# Substitutions in a Minibinder Against Ribosomal Protein bS6

The target is the small ribosomal subunit protein bS6 from Desulfobacterales.

Target sequence: MRRYETMVIVESDLPSEKRDPLFERMEETISQHGGMLIARDDWGTRKLAYEIKKKSRGYYLRLDYCGNGGLVSELERFCRIDDRVLKYMTVLLEKDADMAAIKAEMAKAEAAEASSAAEDADAAEATPAQEDAEKPETAEEE

Starting minibinder sequence: QLSPSERALERMVRIFNEWAARMSDSPASKRLARTIRDALRRLKMGDVEAMRRARAESSPKDPADVAFFREFMRAFDAYERASQ

The predicted pose of the binder on its target:
């Protein structure tokens, strides 16, 4: 099984209510063809190198996933035929993906993010604003 | 369909993917792969300078990596010409 990255650029003026289902269909394509999504990274709206369909900006999505060449072909076909997709690019990340190592890395990253978020929350609660913690009606009455 | 610059970029990606599928597992080959992947990602976003930096920074020694790098960078030259 190989690991790939597909960068997808969609119309930036597509509202999230229409954009998110489009991305969910791409994720479904990955799972339906025996792949495994590792990460979905929304890079947001960025300037294009040149205009496509009279647009100078696009919304960038990075899909990091495992699969075979058949999956990549199907995902790229979906991107090619959908008018909302401006561009796409797939690059090979690993020729022989170690699925156990990848799953372990994903678990560590999730644990690290959870720990970092918990530490940030603990630090915020550890502020010396103890008397402000029980403000009536609002958190900041001053 | 695809613009000349997009056809050139598609060729660059194909050259990279074919090499990445058969490249050595050596740390040097892996570093080259990471450098080129990052530069391709940035080039897709319009950052041509990122690929120029990757060219300047990279000095592969393995004969297969050198052959890939030369072919890849010739394709980048074609991309730059098509983008003028």
């Amino acid at each position: 099984m190989r690991r790939y990255e597909t960068m997808v650029i969609v119309e930036s003026d597509l509202p999230s209510e229409k954009r998110d289902p489009l991305f969910e269909r791409m994720e479904e394509t990955i799972s339906q063809h025996g792949g495994m999504l590792i990460a979905r990274d929304d890079w947001g709206t960025r300037k294009l190198a040149y205009e496509i369909k009279k647009k100078s900006r696009g919304y960038y999505l990075r899909l990091d996933y495992c699969g075979n060449g058949g999956l990549v072909s199907e995902l790229e076909r979906f991107c090619r035929i959908d008018d909302r997709v401006l561009k796409y690019m797939t690059v090979l990340l690993e020729k022989d993906a170690d699925m156990a190592a990848i799953k372990a890395e994903m678990a560590k990253a999730e644990a690290a993010e959870a720990s970092s978020a918990a530490e940030d929350a603990d630090a915020a609660e550890a502020t010396p604003a103890q008397e402000d913690a029980e403000k009536p009606e609002t958190a900041e009455e001053e | 369909q695809l613009s000349p610059s997009e056809r050139a970029l598609e060729r660059m990606v194909r050259i990279f993917n074919e090499w990445a599928a058969r490249m050595s597992d050596s740390p040097a080959s892996k570093r080259l792969a990471r450098t080129i992947r990052d530069a391709l990602r940035r080039l897709k976003m319009g950052d041509v300078e990122a690929m120029r930096r990757a060219r300047a920074e990279s000095s592969p020694k393995d004969p297969a990596d050198v052959a890939f790098f030369r072919e890849f960078m010739r394709a980048f030259d074609a991309y730059e010409r098509a983008s003028q």

All structures and outcomes described here are computational predictions, untested by experiment.

## 1. F16Y

Given F16Y, the variant is expected to far surpass the starting design in binding the target. In the binder's first helix, F16 rests against V91 on a target strand. Tyrosine preserves this contact and adds a hydrogen bond to the backbone of target L92. That bond probably explains the gain, even though binder N17 and K44 lose their packing against target V91 and I9, respectively. The variant becomes the parent sequence.

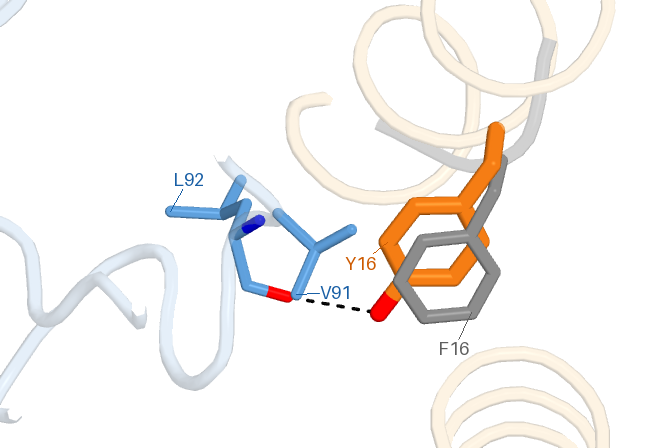
F16Y beside target V91 and L92, with the old side chain in gray, the new one in orange and target residues in blue. Here and below, any dashes link polar atoms that lie close in one sampled model; the discussion ignores those that don't recur across predictions.

## 2. R11E

R11E is predicted to be neutral for binding. Although position 11 also lies in helix 1, neither arginine nor glutamate makes lasting contact with the target, which presumably explains why reversing the charge matters so little. The parent sequence keeps R11.

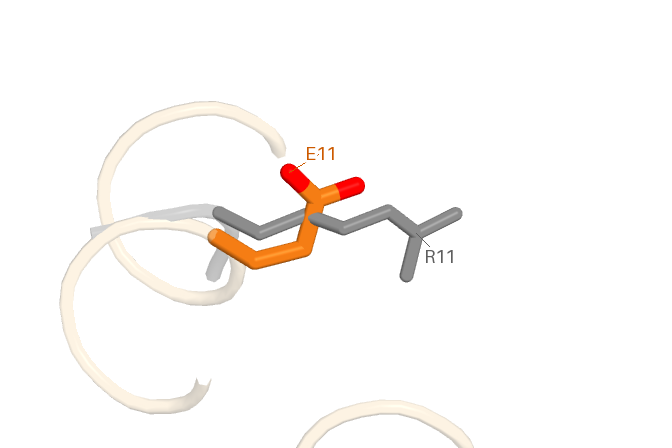
R11E, with no target residue near enough to be drawn.

## 3. M23R

In the modelled complex, M23R is an affinity-reducing change. M23, in the loop after helix 1, hydrogen-bonds through its backbone to target K95, whereas arginine only grazes that residue. A positive charge placed near the lysine may push the loop away. Binder N17 regains its packing against target V91, apparently without compensating, and the substitution is dropped.

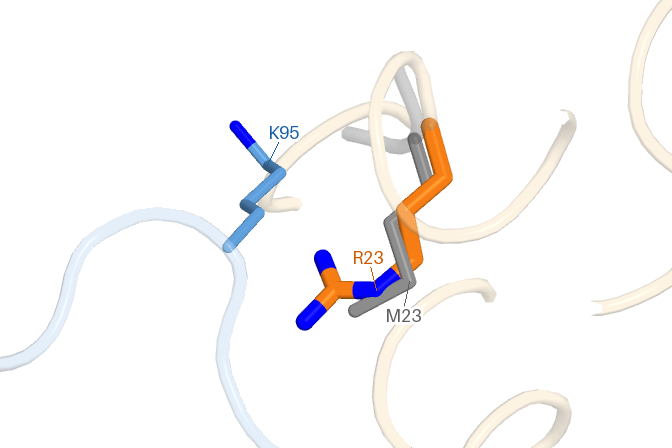
M23R beside target K95.

## 4. E6D/N17M/R37D

One would expect E6D/N17M/R37D to bind far more weakly than the parent sequence. In the parent, binder E6 hydrogen-bonds to target Y50, N17 bonds to the backbone of target T90 and L92, and R37 in helix 2 lies against target V91 and L93. The variant cannot be placed reliably, so its contacts are unknown. Methionine lacks asparagine's hydrogen-bonding amide, and aspartate lacks arginine's reach, but their effects cannot be separated. None of the substitutions is kept.

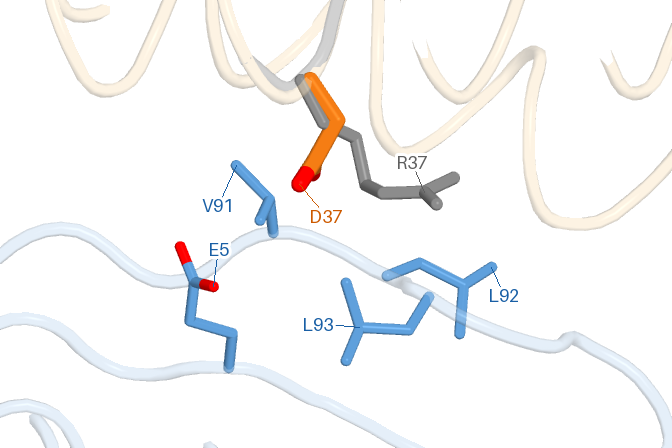
R37D near target E5, V91, L92 and L93, with the variant superimposed on the parent's pose.

## 5. R37K/L40H/R53Y

The computed verdict on R37K/L40H/R53Y is that it strongly destabilizes binding. Before the change, binder R37 meets target V91 and L93, L40 in the same helix skims target M89 and V91, and R53 in helix 3 has no persistent partner on the target. Afterward, no dependable binding arrangement emerges. A polar histidine may suit this hydrophobic patch poorly, although its effect is not isolated. The parent sequence stands.

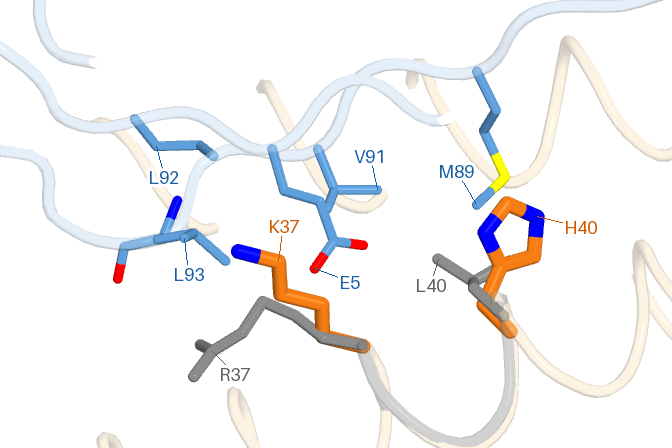
R37K and L40H overlaid on the parent's pose, near target E5, M89, V91, L92 and L93.

## 6. E6D/L40V/R53A

The E6D/L40V/R53A variant is predicted to bind less tightly than the parent sequence. Binder D6 keeps the hydrogen bond to target Y50 and forms a salt bridge with target K87, but loses the packing against Y50. V40 settles against target M89, which leucine only brushed, while position 53 remains disengaged. These mixed changes do not readily explain the decline, and the variant is set aside.

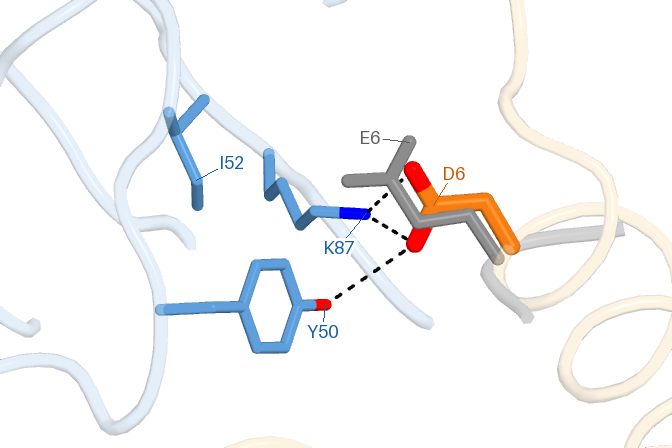
E6D with target Y50, I52 and K87.

## 7. D47F

Given D47F, the variant is expected roughly to equal the parent sequence in binding. D47, in the loop after helix 2, has no stable target contact, whereas phenylalanine reaches target A49. Binder L40 and R41 gain packing against target M89, and binder M45 forms a backbone hydrogen bond with A49. However, M45 leaves target W43, and binder E6 releases target Y50. Gains and losses appear to cancel, and D47 is retained.

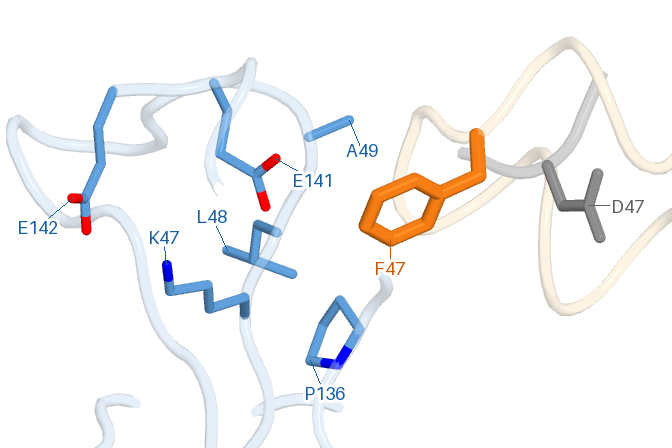
D47F with nearby target residues, including K47, L48 and A49.

## 8. A20W

A20W is predicted to be highly unfavorable for binding. The methyl group of A20, in helix 1, sits against target L92; with tryptophan there, the binder has no credible docked position. The likely reason is steric, since a helix lying this close to the target leaves little room for an indole ring. The parent sequence keeps its alanine.

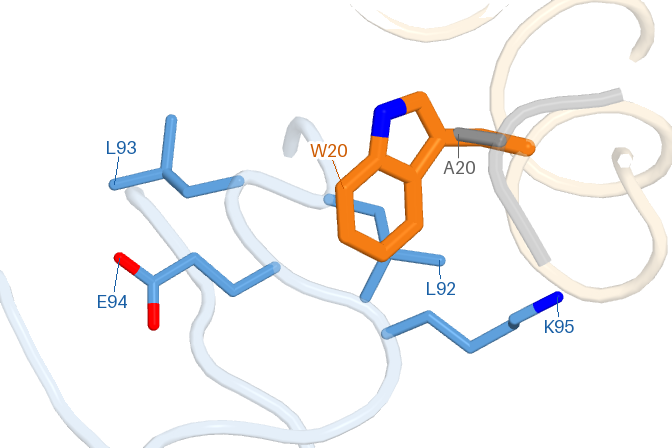
A20W beside target L92, L93, E94 and K95.

## 9. Y16F/A20K/A21L

For the modelled complex, Y16F/A20K/A21L is a sharply affinity-reducing change. It removes the hydroxyl that bonds to the backbone of target L92, puts a long charged chain where A20 meets L92, and enlarges A21, a helix 1 residue at the fringe of target R2, L92 and K95. The resulting placement is too uncertain to assign contacts. Crowding at position 20 would agree with step 8, but the other substitutions may contribute. All are discarded.

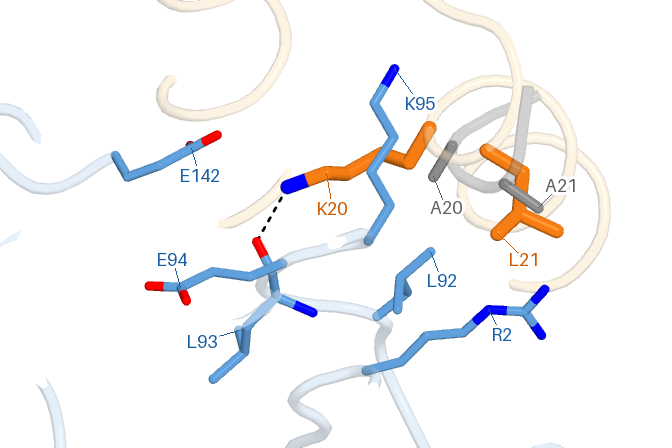
A20K and A21L with target residues including R2, L92 and K95.

## 10. Y16F/A21E/K44F

One would expect Y16F/A21E/K44F to bind more tightly than the parent sequence. Where A21 made only glancing contact, E21 lies against target R2 and L92 and forms a salt bridge with R2. In helix 2, K44 touched target K87 and M89, bringing like charges together. F44 removes that repulsion, spreads across target M7, I9, K87, Y88 and M89, and hydrogen-bonds through its backbone to K87.

F16 still meets target V91 but gives up the bond to L92, and binder E6 loses its contacts with target Y50. Since step 1 favors tyrosine, the gain probably comes from E21, F44 or both, in unknown proportions. This variant becomes the parent sequence.

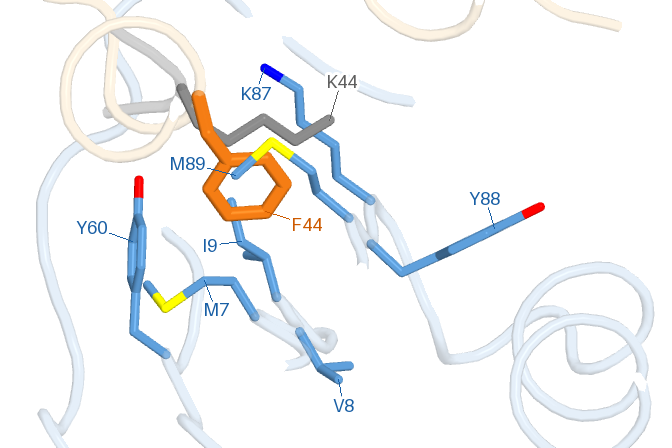
K44F among target residues including M7, I9, K87, Y88 and M89.

## 11. N17L

For N17L, the computed verdict is a large destabilization of binding. The N17 amide, in helix 1, hydrogen-bonds to the backbone of target T90 and L92. Leucine is similar in size and nestles against target V91 and L92, but its side chain cannot form these bonds. Binder E21 also loses its packing against L92, while binder R37 gains a bond to that residue's backbone. The result suggests that hydrophobic contact cannot replace polar pairing with the strand here, and N17 stays.

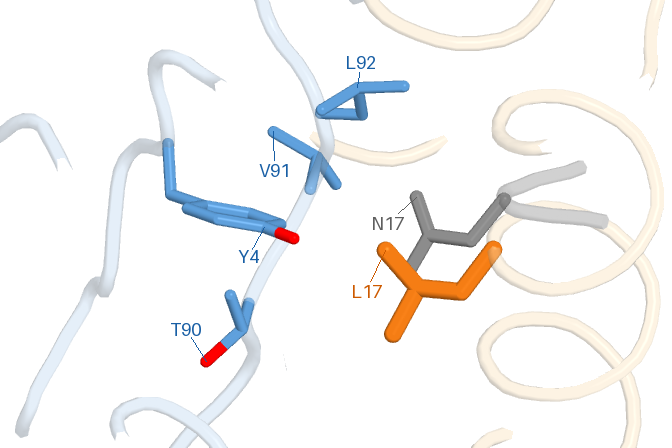
N17L with target Y4, T90, V91 and L92.

## 12. R37V/D47L/Y79N

The R37V/D47L/Y79N variant is predicted to bind far less tightly than the parent sequence. Of the binder residues replaced, only R37 consistently touches the target, at V91 and L93, and the variant yields no trustworthy complex. Valine may fit that site poorly, or replacing Y79 in helix 4 may disturb the binder's own fold. Neither possibility is tested alone, and the parent is unchanged.

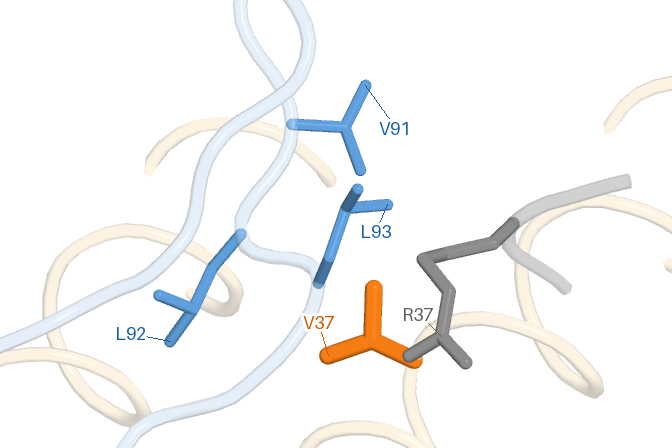
R37V near target V91, L92 and L93, with the variant superimposed on the parent's pose.

## 13. R22Q/D25E/G46K

Given R22Q/D25E/G46K, the variant is expected to fall short of the parent sequence in binding. Binder position 22 still only brushes target K95, and E25 preserves the loop's salt bridge to it. After helix 2, K46 presses against target A49, which glycine scarcely reached, and hydrogen-bonds to target Y50; binder F44 also gains contact with target Y60. However, K46 brings a positive charge near target K87. That repulsion, or the loss of glycine's flexibility, may outweigh the added contacts. The substitutions are not carried forward.

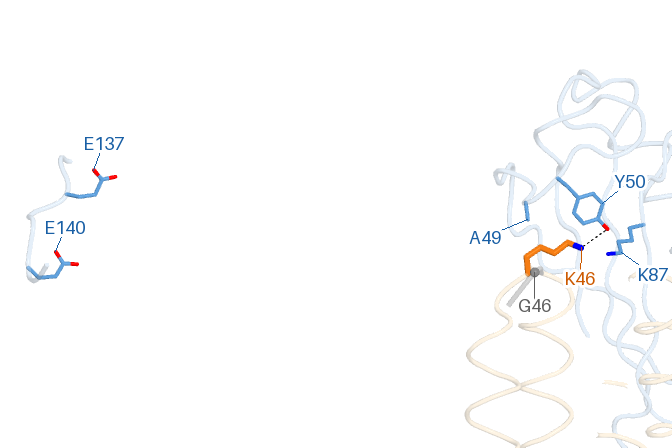
G46K with target residues including A49, Y50 and K87.

## 14. R22N

R22N is computed to be neutral for binding. At the end of helix 1, arginine and asparagine alike make only marginal contact with target K95, so little appears to depend on this side chain. The parent sequence retains R22.

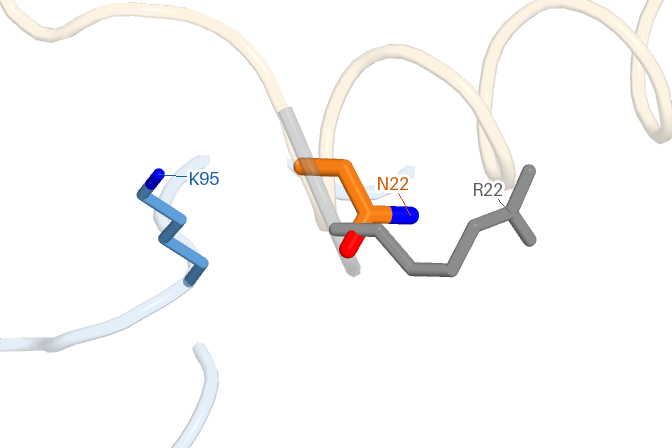
R22N beside target K95.

## 15. R37P/F44K/G46Y

For the binder in complex with the target, R37P/F44K/G46Y is predicted to reduce affinity. P37 maintains contact with target V91 and L93, although proline tends to strain a helix, and Y46 leans on target A49. K44 still meets target I9, K87 and M89 and hydrogen-bonds with Y60 and Y88, but lacks phenylalanine's packing against M7 and Y88. The binder shifts, bringing its L9 against target M89 and its R41 against target E5, while its D25 loses the salt bridge to target K95. Removing the aromatic ring plausibly contributes, though it is not isolated. The variant is rejected.

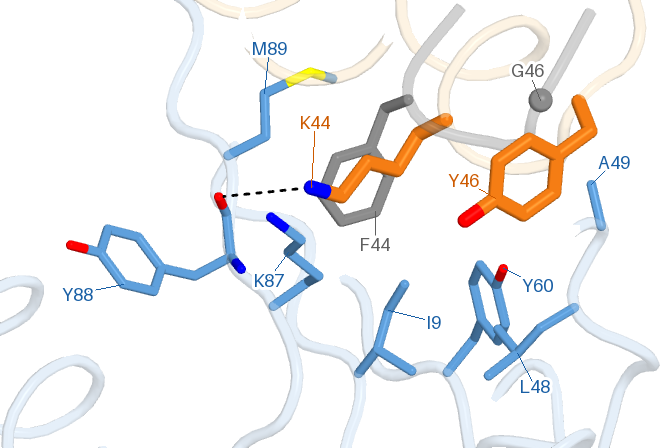
F44K and G46Y with target residues including I9, A49, Y60, K87, Y88 and M89.

## 16. N17Y/L43E/F44V

One would expect N17Y/L43E/F44V to bind much more weakly than the parent sequence. It replaces the amide that bonds to target T90 and L92 with a bulky ring, and shrinks the side chain covering the target patch around M7, I9 and M89. It also adds a charge in helix 2 at L43, which has no sustained target contact. No reliable complex is obtained. Losing N17 is a likely factor in light of step 11, but any of the substitutions could contribute, and none is adopted.

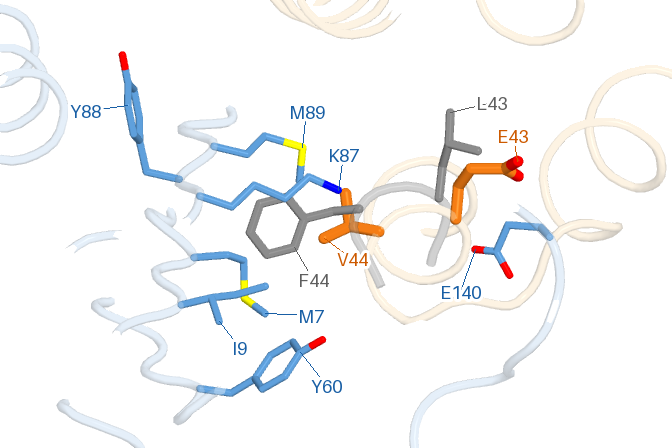
F44V and L43E overlaid on the parent's pose, near target residues including M7, I9, K87 and M89.

## What the target asks of a binder

The best design is the step 10 variant, which has a confidently modelled interface and is predicted to bind far better than the starting design. Because position 16 returns to phenylalanine, its net change is A21E/K44F.

Final sequence: QLSPSERALERMVRIFNEWAERMSDSPASKRLARTIRDALRRLFMGDVEAMRRARAESSPKDPADVAFFREFMRAFDAYERASQ

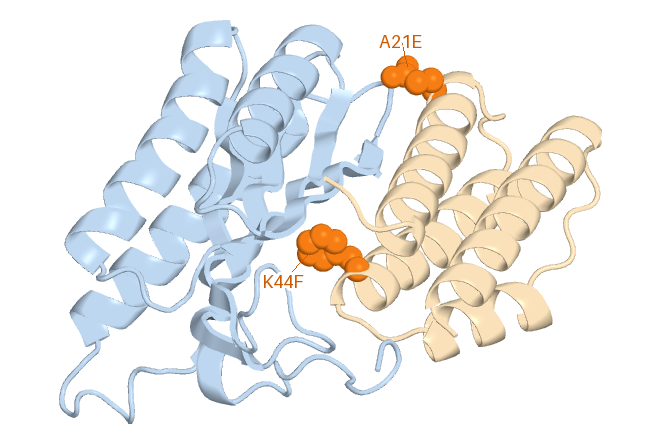
The final complex, with the target in pale blue, the binder in pale orange and side chains that differ from the start as orange spheres.

The predictions favor a binder whose first two helices cover the target strand from K87 to L93. In helix 1, they favor asparagine at 17 for bonding to the target backbone and a small residue at 20 against target L92. Binder V13 covers target M89, and an aromatic ring at 16 covers V91. Tyrosine is strongly preferred there in the starting background, but is untested alongside E21 and F44.

The predictions also favor, as a pair, glutamate at 21 facing target R2 and phenylalanine at 44 on the patch around target M7, I9 and M89. Supporting contacts join binder R37 to target V91 and L93, binder M45 to target W43, and the binder's M23 backbone to target K95. Binder D25 and R41 form salt bridges with target K95 and E5, respectively.

The changes to avoid are bulk at 20, loss of the amide at 17 and arginine at 23. Positive charge near target K87 and replacement of binder R37 also look unfavorable, although that evidence comes only from combined substitutions. Positions 11, 22 and 47 tolerate the single substitutions tried, with no predicted gain.